The target was a PIN domain-containing protein from Chamaesiphon.

Target sequence: MKILIDAQCFLWWFVEPDRLSAPTIAAISDETNSIWFSVASVCELTIKVSLGTLSLPEPIDSYLASRMKKLRAQFLDIRADQVLKLAMLPLDRFDLILLTQARVEGMTLVTANPDLADRDVEILLNESDEGNTQRMSVSQRARSELASSKSLNR

Starting minibinder sequence: MSEEVKEKVQKIFLKIFKEANELASELEKLIYGSDPEIIEKIKKIMKEIDKDIKRLIKVLEESQ

Structure prediction before any mutation:
């Protein structure tokens, strides 16, 4: 199947893989699946790095090139018609673009956002095993920067 | 947020999306064994994206 992974699951795969559920790991690890990463998520990461709410171990262009290669992932372009209807495109709702893209492209959306739903989109929700959050001290800084995007859900 | 501010924000996002599509295209060339001229092009695109993000943030702050 074709899977579209959100920015949060992409980051966790490399930084905090223990945050990924077994179904999410299975979907990403299955070589019969094609892995897609939206340019909308590229924009989300780039904006967060520019704001200082996300810290990466290297410049984002180098980061993306190496991690996309490791995942054998493909970039999914944004078309203007996918976003022109979003008269209110807030900095924290890139997930709305991903829903539109997954519906149009026939992809399964792999997302960490439990509030995301669409009747026409298959969603693989990366559910935390209630309290599966590790010791906060070790990954607290990375989670803090990622949590700023999560605190802007609906 | 006023309709005028929403329109400005949307226009800046569309520009950033276009630049990010170009970035993704050049990054794919690197992933699949591209020549070194691609690195220079990527850095130029990154400068344009940074400029447009800073403009976006400024518009959002001024709409307070």
């Amino acid at each position: 199947m074709k899977i579209l992974i959100d920015a949060q699951c992409f980051l966790w795969w490399f930084v905090e893989p223990d945050r990924l559920s077994a179904p999410t790991i299975a979907a990403i690890s299955d070589e019969t699946n094609s892995i897609w990463f939206s340019v909308a998520s590229v924009c989300e990461l780039t904006i967060k790095v520019s704001l200082g709410t996300l810290s990466l171990p290297e410049p984002i262009d180098s980061y993306l090139a190496s991690r996309m290669k490791k995942l054998r992932a493909q970039f999914l372009d944004i078309r203007a018609d996918q976003v022109l209807k979003l008269a209110m495109l807030p900095l924290d709702r890139f997930d709305l673009i991903l829903l539109t893209q997954a519906r149009v492209e026939g992809m399964t959306l792999v997302t960490a956002n439990p509030d995301l739903a669409d009747r026409d989109v298959e969603i693989l929700l990366n559910e935390s095993d209630e309290g599966n959050t590790q010791r906060m001290s070790v990954s607290q800084r990375a989670r803090s920067e990622l949590a700023s995007s999560k605190s802007l859900n609906r | 947020m006023s309709e005028e501010v929403k329109e400005k924000v949307q226009k800046i996002f569309l520009k950033i999306f276009k630049e990010a599509n170009e970035l993704a295209s050049e990054l794919e060339k690197l992933i699949y064994g591209s020549d070194p001229e691609i690195i220079e092009k990527i850095k130029k695109i990154m400068k344009e994206i940074d400029k447009d993000i800073k403009r976006l943030i400024k518009v959002l702050e001024e709409s307070q």

All structures and outcomes described here were computed by a structure prediction model, and binding was never measured.

The first step made the replacements F13L+L60I. Binder F13, in the first helix, lay against target loop residues L89 and L91, and binder L60, in the second helix, also met L91. The pair was predicted to strengthen binding and became the baseline. Both new side chains touched target L91, while binder positions 13 and 17 lost L89 and binder L14 lost L84. Aliphatic residues may have suited this leucine-rich loop, but the contacts did not explain the gain.

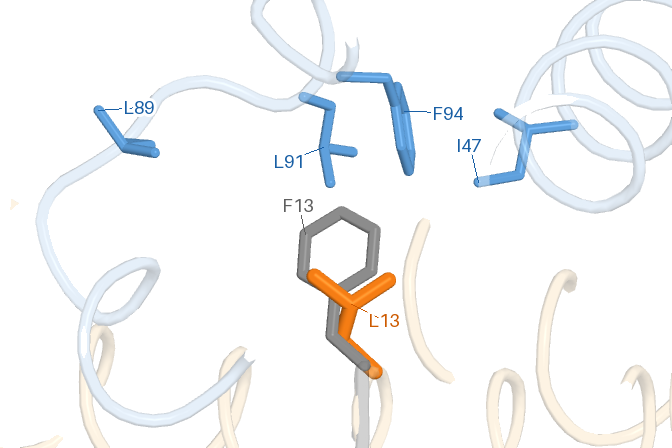
F13L is shown with target I47, L89, L91 and F94, with the old side chain in gray, the new in orange and the target's residues in blue. Here and below, any dashes link polar atoms that lie close in one sampled model; the text follows the consensus of the predictions, so the two can differ.

Step 2 tried Q10M+D50F. Binder Q10 only grazed target A87, as binder D50 did target S50. This design ranked better, and both replacements were kept. M10 settled against target V83, and F50 against target T46 and S50. Binder M1, L13 and L14 also picked up target M88, L89 and A80, respectively. Exchanging polar side chains for hydrophobic ones probably buried more nonpolar surface, though neither replacement was tested alone.

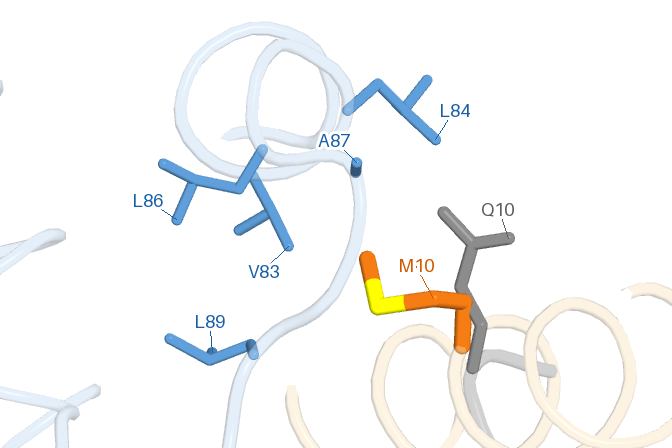
Q10M is shown among target V83, L84, A87 and L89.

In step 3, L27S+I57N changed binder L27, which rested on target D61, L64 and F75, and binder I57, which covered target L51. The variant ranked far worse and was dropped. The model could not place it on the target with confidence. Small polar side chains would probably have left hydrophobic patches uncovered at both ends of the interface.

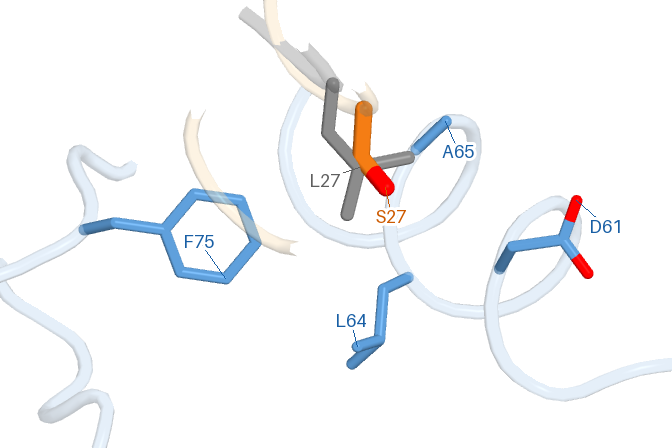
L27S is shown with target D61, L64, A65 and F75.

Step 4 introduced L13N+K54Y. Binder L13 leaned on target L89, whereas binder K54 had no lasting contact with the target. Predicted binding weakened sharply, so the baseline stood. No reliable complex emerged. Asparagine would be a poor partner for a leucine, but the bulky tyrosine could also have been responsible.

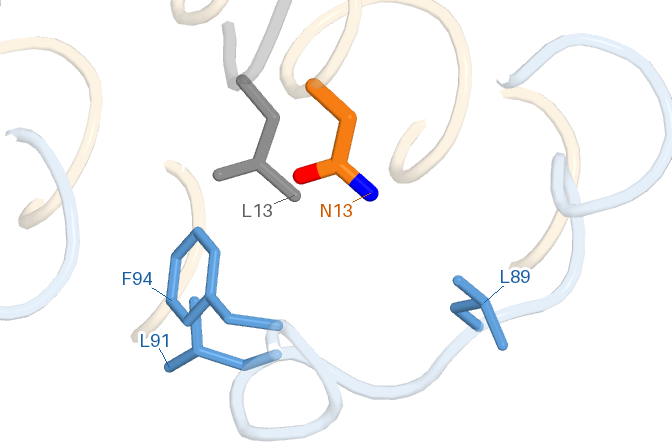
L13N is shown beside target L89, L91 and F94.

Step 5 combined A20R+L27I+I53A. Binder A20 lightly touched target V39 and C43, binder L27 met target D61, L64 and F75, and binder I53 lay on target T46 and I47. The design ranked far worse and was discarded. Its position on the target was uncertain, leaving several possible causes: arginine crowding a small nonpolar site, isoleucine fitting differently from leucine, or alanine leaving a gap.

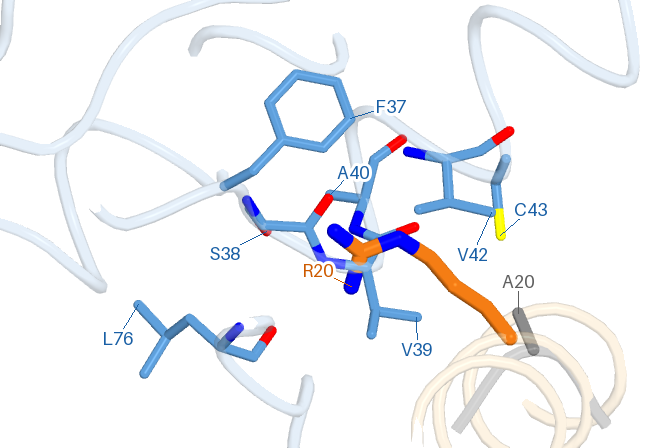
A20R is shown near target V39, V42 and C43, with the variant laid onto the earlier design's pose.

N21W+A24Y followed in step 6. Binder N21 touched target D77 and hydrogen-bonded to the backbone of target I78, and binder A24 sat against target F75. This pair was predicted to bind far worse and was not kept. The model found no convincing arrangement. Two large rings one helical turn apart may have held the binder away from the target, and tryptophan was unlikely to reproduce the asparagine's hydrogen bond.

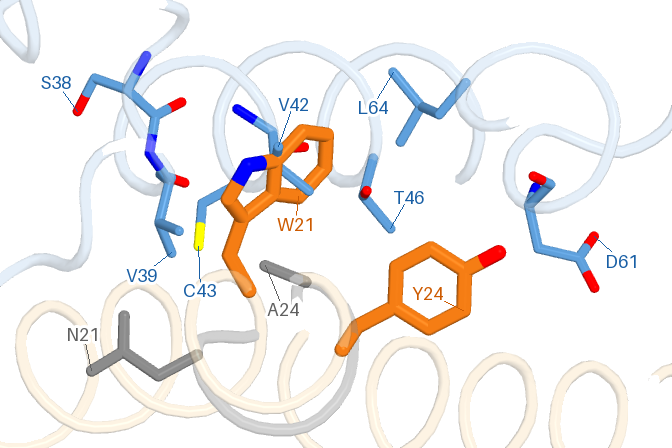
N21W+A24Y is shown with target V39, V42, C43 and L64, with the variant superimposed on the earlier design's pose.

Step 7 tested I16V+E28M+K54Y. Binder I16 brushed target C43, binder E28 lay on target F75 and hydrogen-bonded to its backbone, and binder K54 had no consistent partner. The variant ranked far below the baseline and was set aside. It had no dependable pose to inspect. K54Y had now appeared in two heavy losses, which made it suspect, although other replacements accompanied it each time.

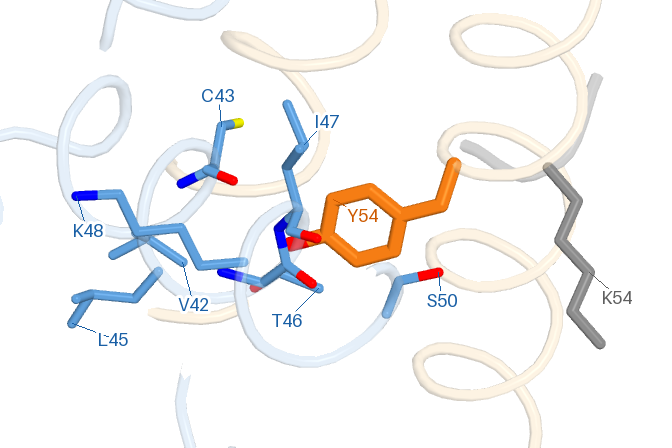
K54Y is shown near target T46, I47 and S50, with the variant laid onto the earlier design's pose.

Step 8 made A20R+N21E+I60V. Binder A20 skimmed target V39 and C43, binder N21 engaged target D77 and the I78 backbone, and binder I60 touched target L91. These replacements were predicted to weaken binding greatly, and none was retained. The complex could not be modelled confidently. Arginine may again have been too large, and glutamate would have brought a negative charge next to target D77.

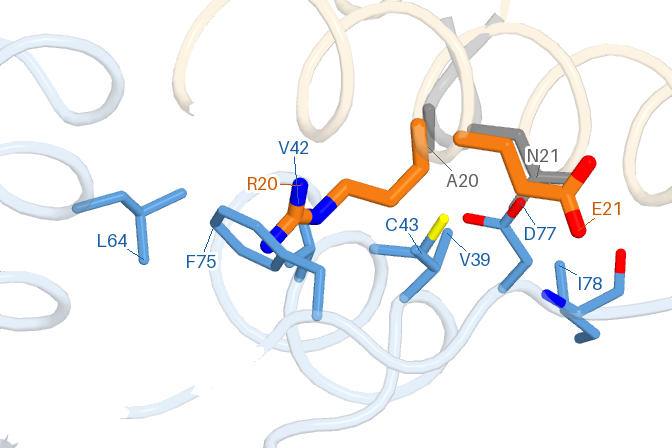
A20R+N21E is shown with target V39, C43, D77 and I78, with the variant placed on the earlier design's pose.

In step 9 the replacements were E28Q+L30Y+I57L. Binder E28 contacted target F75 and its backbone, binder L30 just reached target A65, and binder I57 lay against target L51. The design ranked better and became the new baseline.

Y30 now rested on target A65 and L57 kept L51, while Q28 gave up the hydrogen bond and only skimmed target A73, Q74 and F75. Contacts with the target loop shifted too: binder K6 gained L89 and V9 gained L89 and L91, while binder L13 and F17 lost L89 and M1 lost M88. The tyrosine's larger surface or a slight reseating of the helix may have helped. The hydrogen bond from position 28 appeared dispensable.

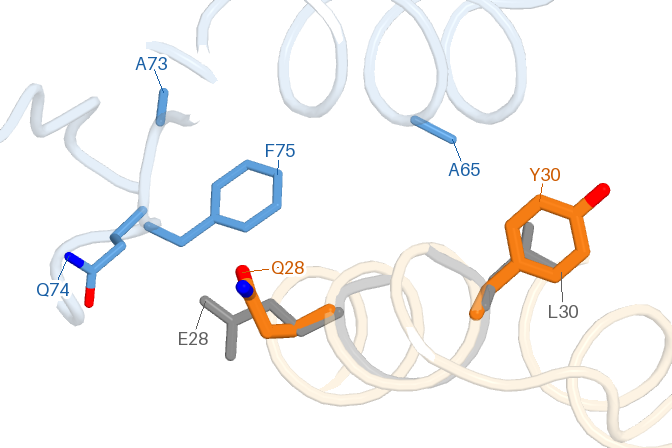
E28Q+L30Y is shown with target A65, A73, Q74 and F75.

Step 10 tried L57F+I60V, at binder positions that covered target L51 and L91, respectively. The ranking was essentially unchanged, and the baseline stayed. F57 reached target I47 as well as L51, while the shorter V60 almost lost L91. A gain may have offset a loss, or both sites may simply have tolerated different hydrophobic shapes.

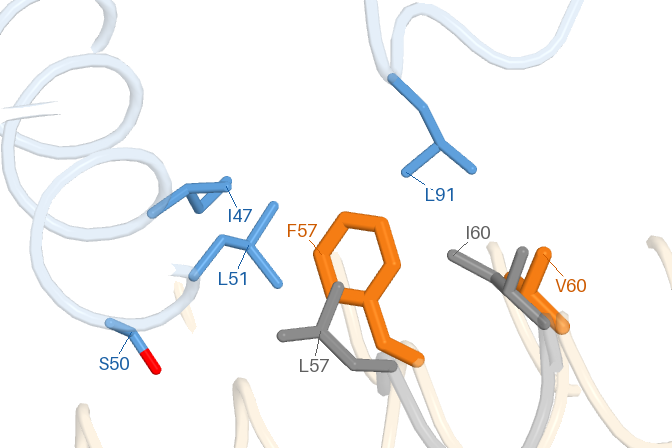
L57F+I60V is shown with target I47, S50, L51 and L91.

Step 11 brought together A20M+N21Y+A24I. Binder A20 sat at the edge of target V39 and C43, binder N21 met target D77 and bonded to the I78 backbone, and binder A24 touched target F75. Predicted binding was far weaker, and the variant was dropped. No trustworthy pose was obtained. All three side chains had grown, suggesting that this stretch of helix had little room, although losing the asparagine's hydrogen bond could also have mattered.

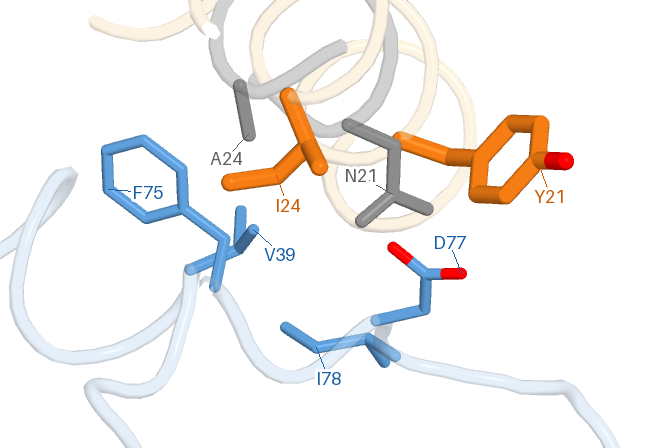
N21Y+A24I is shown beside target V39, F75, D77 and I78.

E7K+K11R, in step 12, altered two residues of the binder's first helix that had no steady hold on the target. The design ranked about level with the baseline, which was retained. Neither new residue made a lasting contact, so even the charge reversal at position 7 probably lay too far from the target to matter.

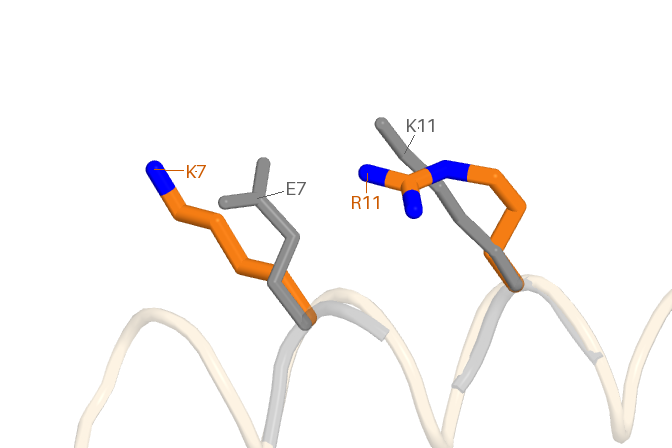
E7K+K11R is shown, with no target residue close enough to be drawn.

Step 13 tested L27Q+L57I. Binder L27 nestled against target L64 and F75, and binder L57 against target L51. The variant was predicted to bind worse and was not adopted. Q27 hydrogen-bonded to the backbone of target D61 and touched A65 and F75, but lost L64. I57 still met target L51. The new hydrogen bond may not have repaid the cost of putting a polar group in a hydrophobic site, though undoing a replacement from step 9 could have contributed.

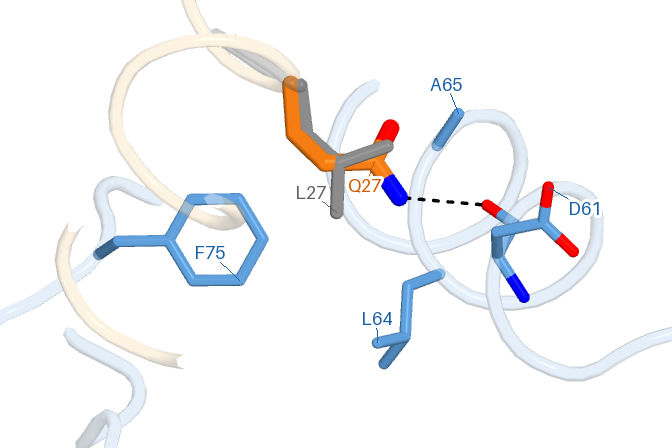
L27Q is shown with target D61, L64, A65 and F75.

Step 14 made M10Y+A24Y+I49Y. Binder M10 lay across target V83, L84 and L89, binder A24 touched target F75, and binder I49 grazed target T46. This design ranked far worse, leaving the baseline in place.

Two of the tyrosines nevertheless added contacts. Y24 reached target V42, L64 and F75, and Y49 met target C43 and T46, hydrogen-bonding to the latter. However, Y10 only skimmed target V83 and L84, and binder K6 and V9 came away from the target loop. The rings may have tilted the binder, gaining contacts in the middle at the expense of those around L89 and L91.

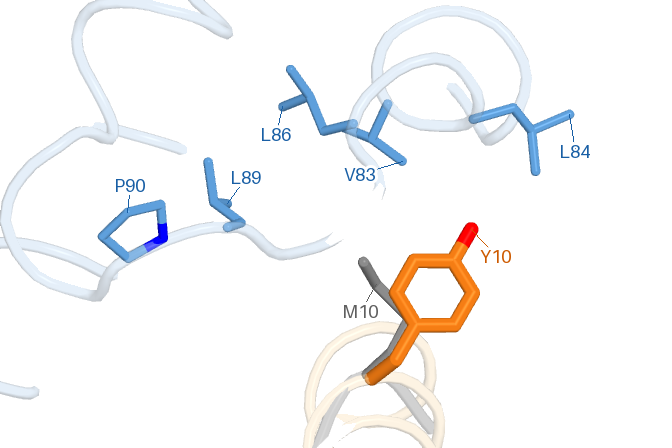
M10Y is shown among target V83, L84, L89 and P90.

In step 15, A20G+I45T+F50K changed binder A20, loosely touching target V39 and C43, binder I45, with no regular partner, and binder F50, resting on target T46. Predicted binding stayed about the same, and the baseline was kept. G20 still brushed the same residues, and neither T45 nor K50 held a contact. Binder I16, N21 and L27 gained target C43, V39 and D61, respectively, perhaps compensating. The ring at position 50 thus seemed nonessential, at least in this combination.

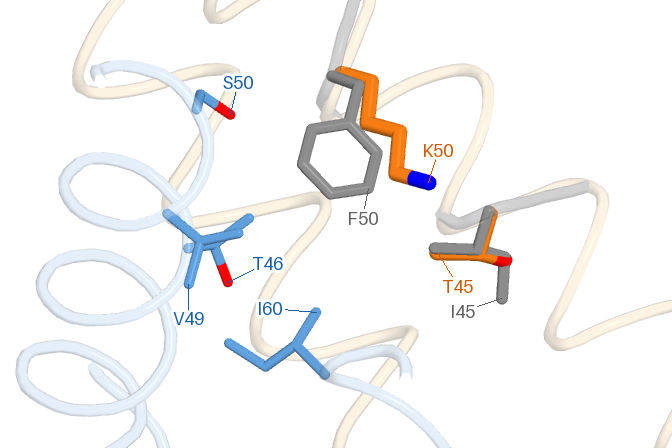
F50K+I45T is shown with target T46, V49, S50 and I60.

Step 16 tried Q28Y+L56V. Binder Q28 lightly met target A73, Q74 and F75, and binder L56 just touched target L91. The pair was predicted to weaken binding substantially and was discarded. Neither new residue kept a steady contact. Binder F50 gained target V49, but binder K6 and M10 lost L89 and V9 lost L91. As in step 14, a large drop coincided with a looser hold on this loop, although the contacts did not reveal which replacement caused it.

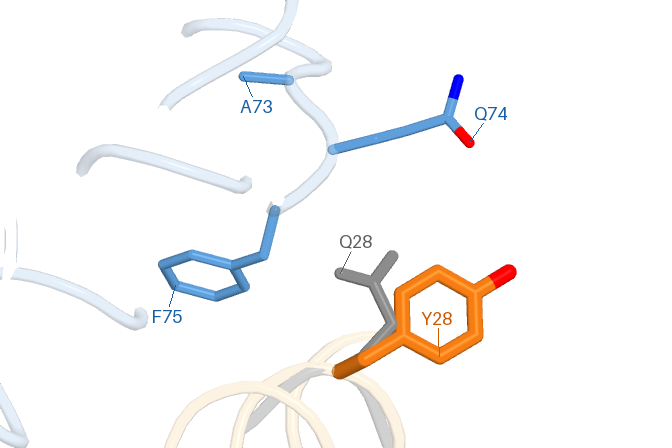
Q28Y is shown near target A73, Q74 and F75.

The best design overall was the baseline from step 9, carrying Q10M+F13L+E28Q+L30Y+D50F+I57L+L60I. It ranked far better than the starting design, and its interface was predicted with confidence.

Final sequence: MSEEVKEKVMKILLKIFKEANELASELQKYIYGSDPEIIEKIKKIMKEIFKDIKRLLKVIEESQ

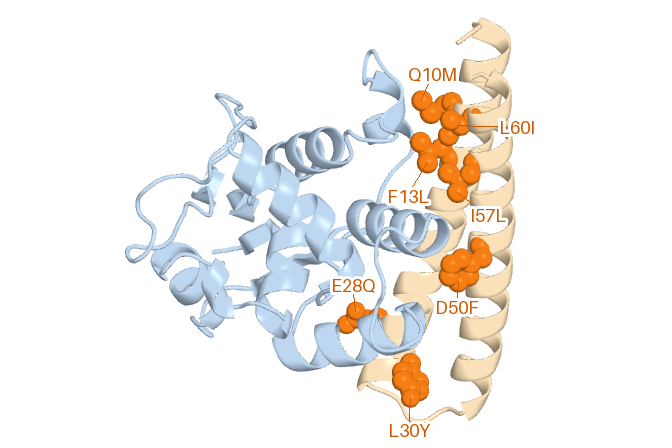
The whole final complex is shown with the target in pale blue, the binder in pale orange and the side chains that differ from the start as orange spheres.

For this target, the predictions favored a largely hydrophobic face spread over both binder helices. At its center, binder F17, which was never varied, met target C43, I78, V83, F94 and I97. Flexible or aliphatic side chains at binder positions 9, 10, 13, 14 and 60 covered target A80, V83, L84 and the L89 to L91 loop. At the other end, the favored design placed L27 on target L64 and F75, and Y30 and I31 on target A65. Along the second helix, binder M46 met target I60 and D61, I53 met target T46 and I47, and position 57 accepted leucine, isoleucine or phenylalanine against target L51.

The favored polar contacts were the hydrogen bond from binder N21 to the target I78 backbone and the untested salt bridge from binder K43 to target D61. Small residues were preferred at binder positions 20 and 24, while positions 7, 11, 45 and 50 appeared tolerant. Because replacements always came in groups, the cautions applied to combinations: the predictions disfavored designs with polar residues at 13, 27 or 57, bulky ones at 20, 21 or 24, alanine at 53, or tyrosine at 10, 28 or 54, and those that loosened the hold on target L89 and L91 in step 14 or 16 fared poorly despite gaining contacts elsewhere.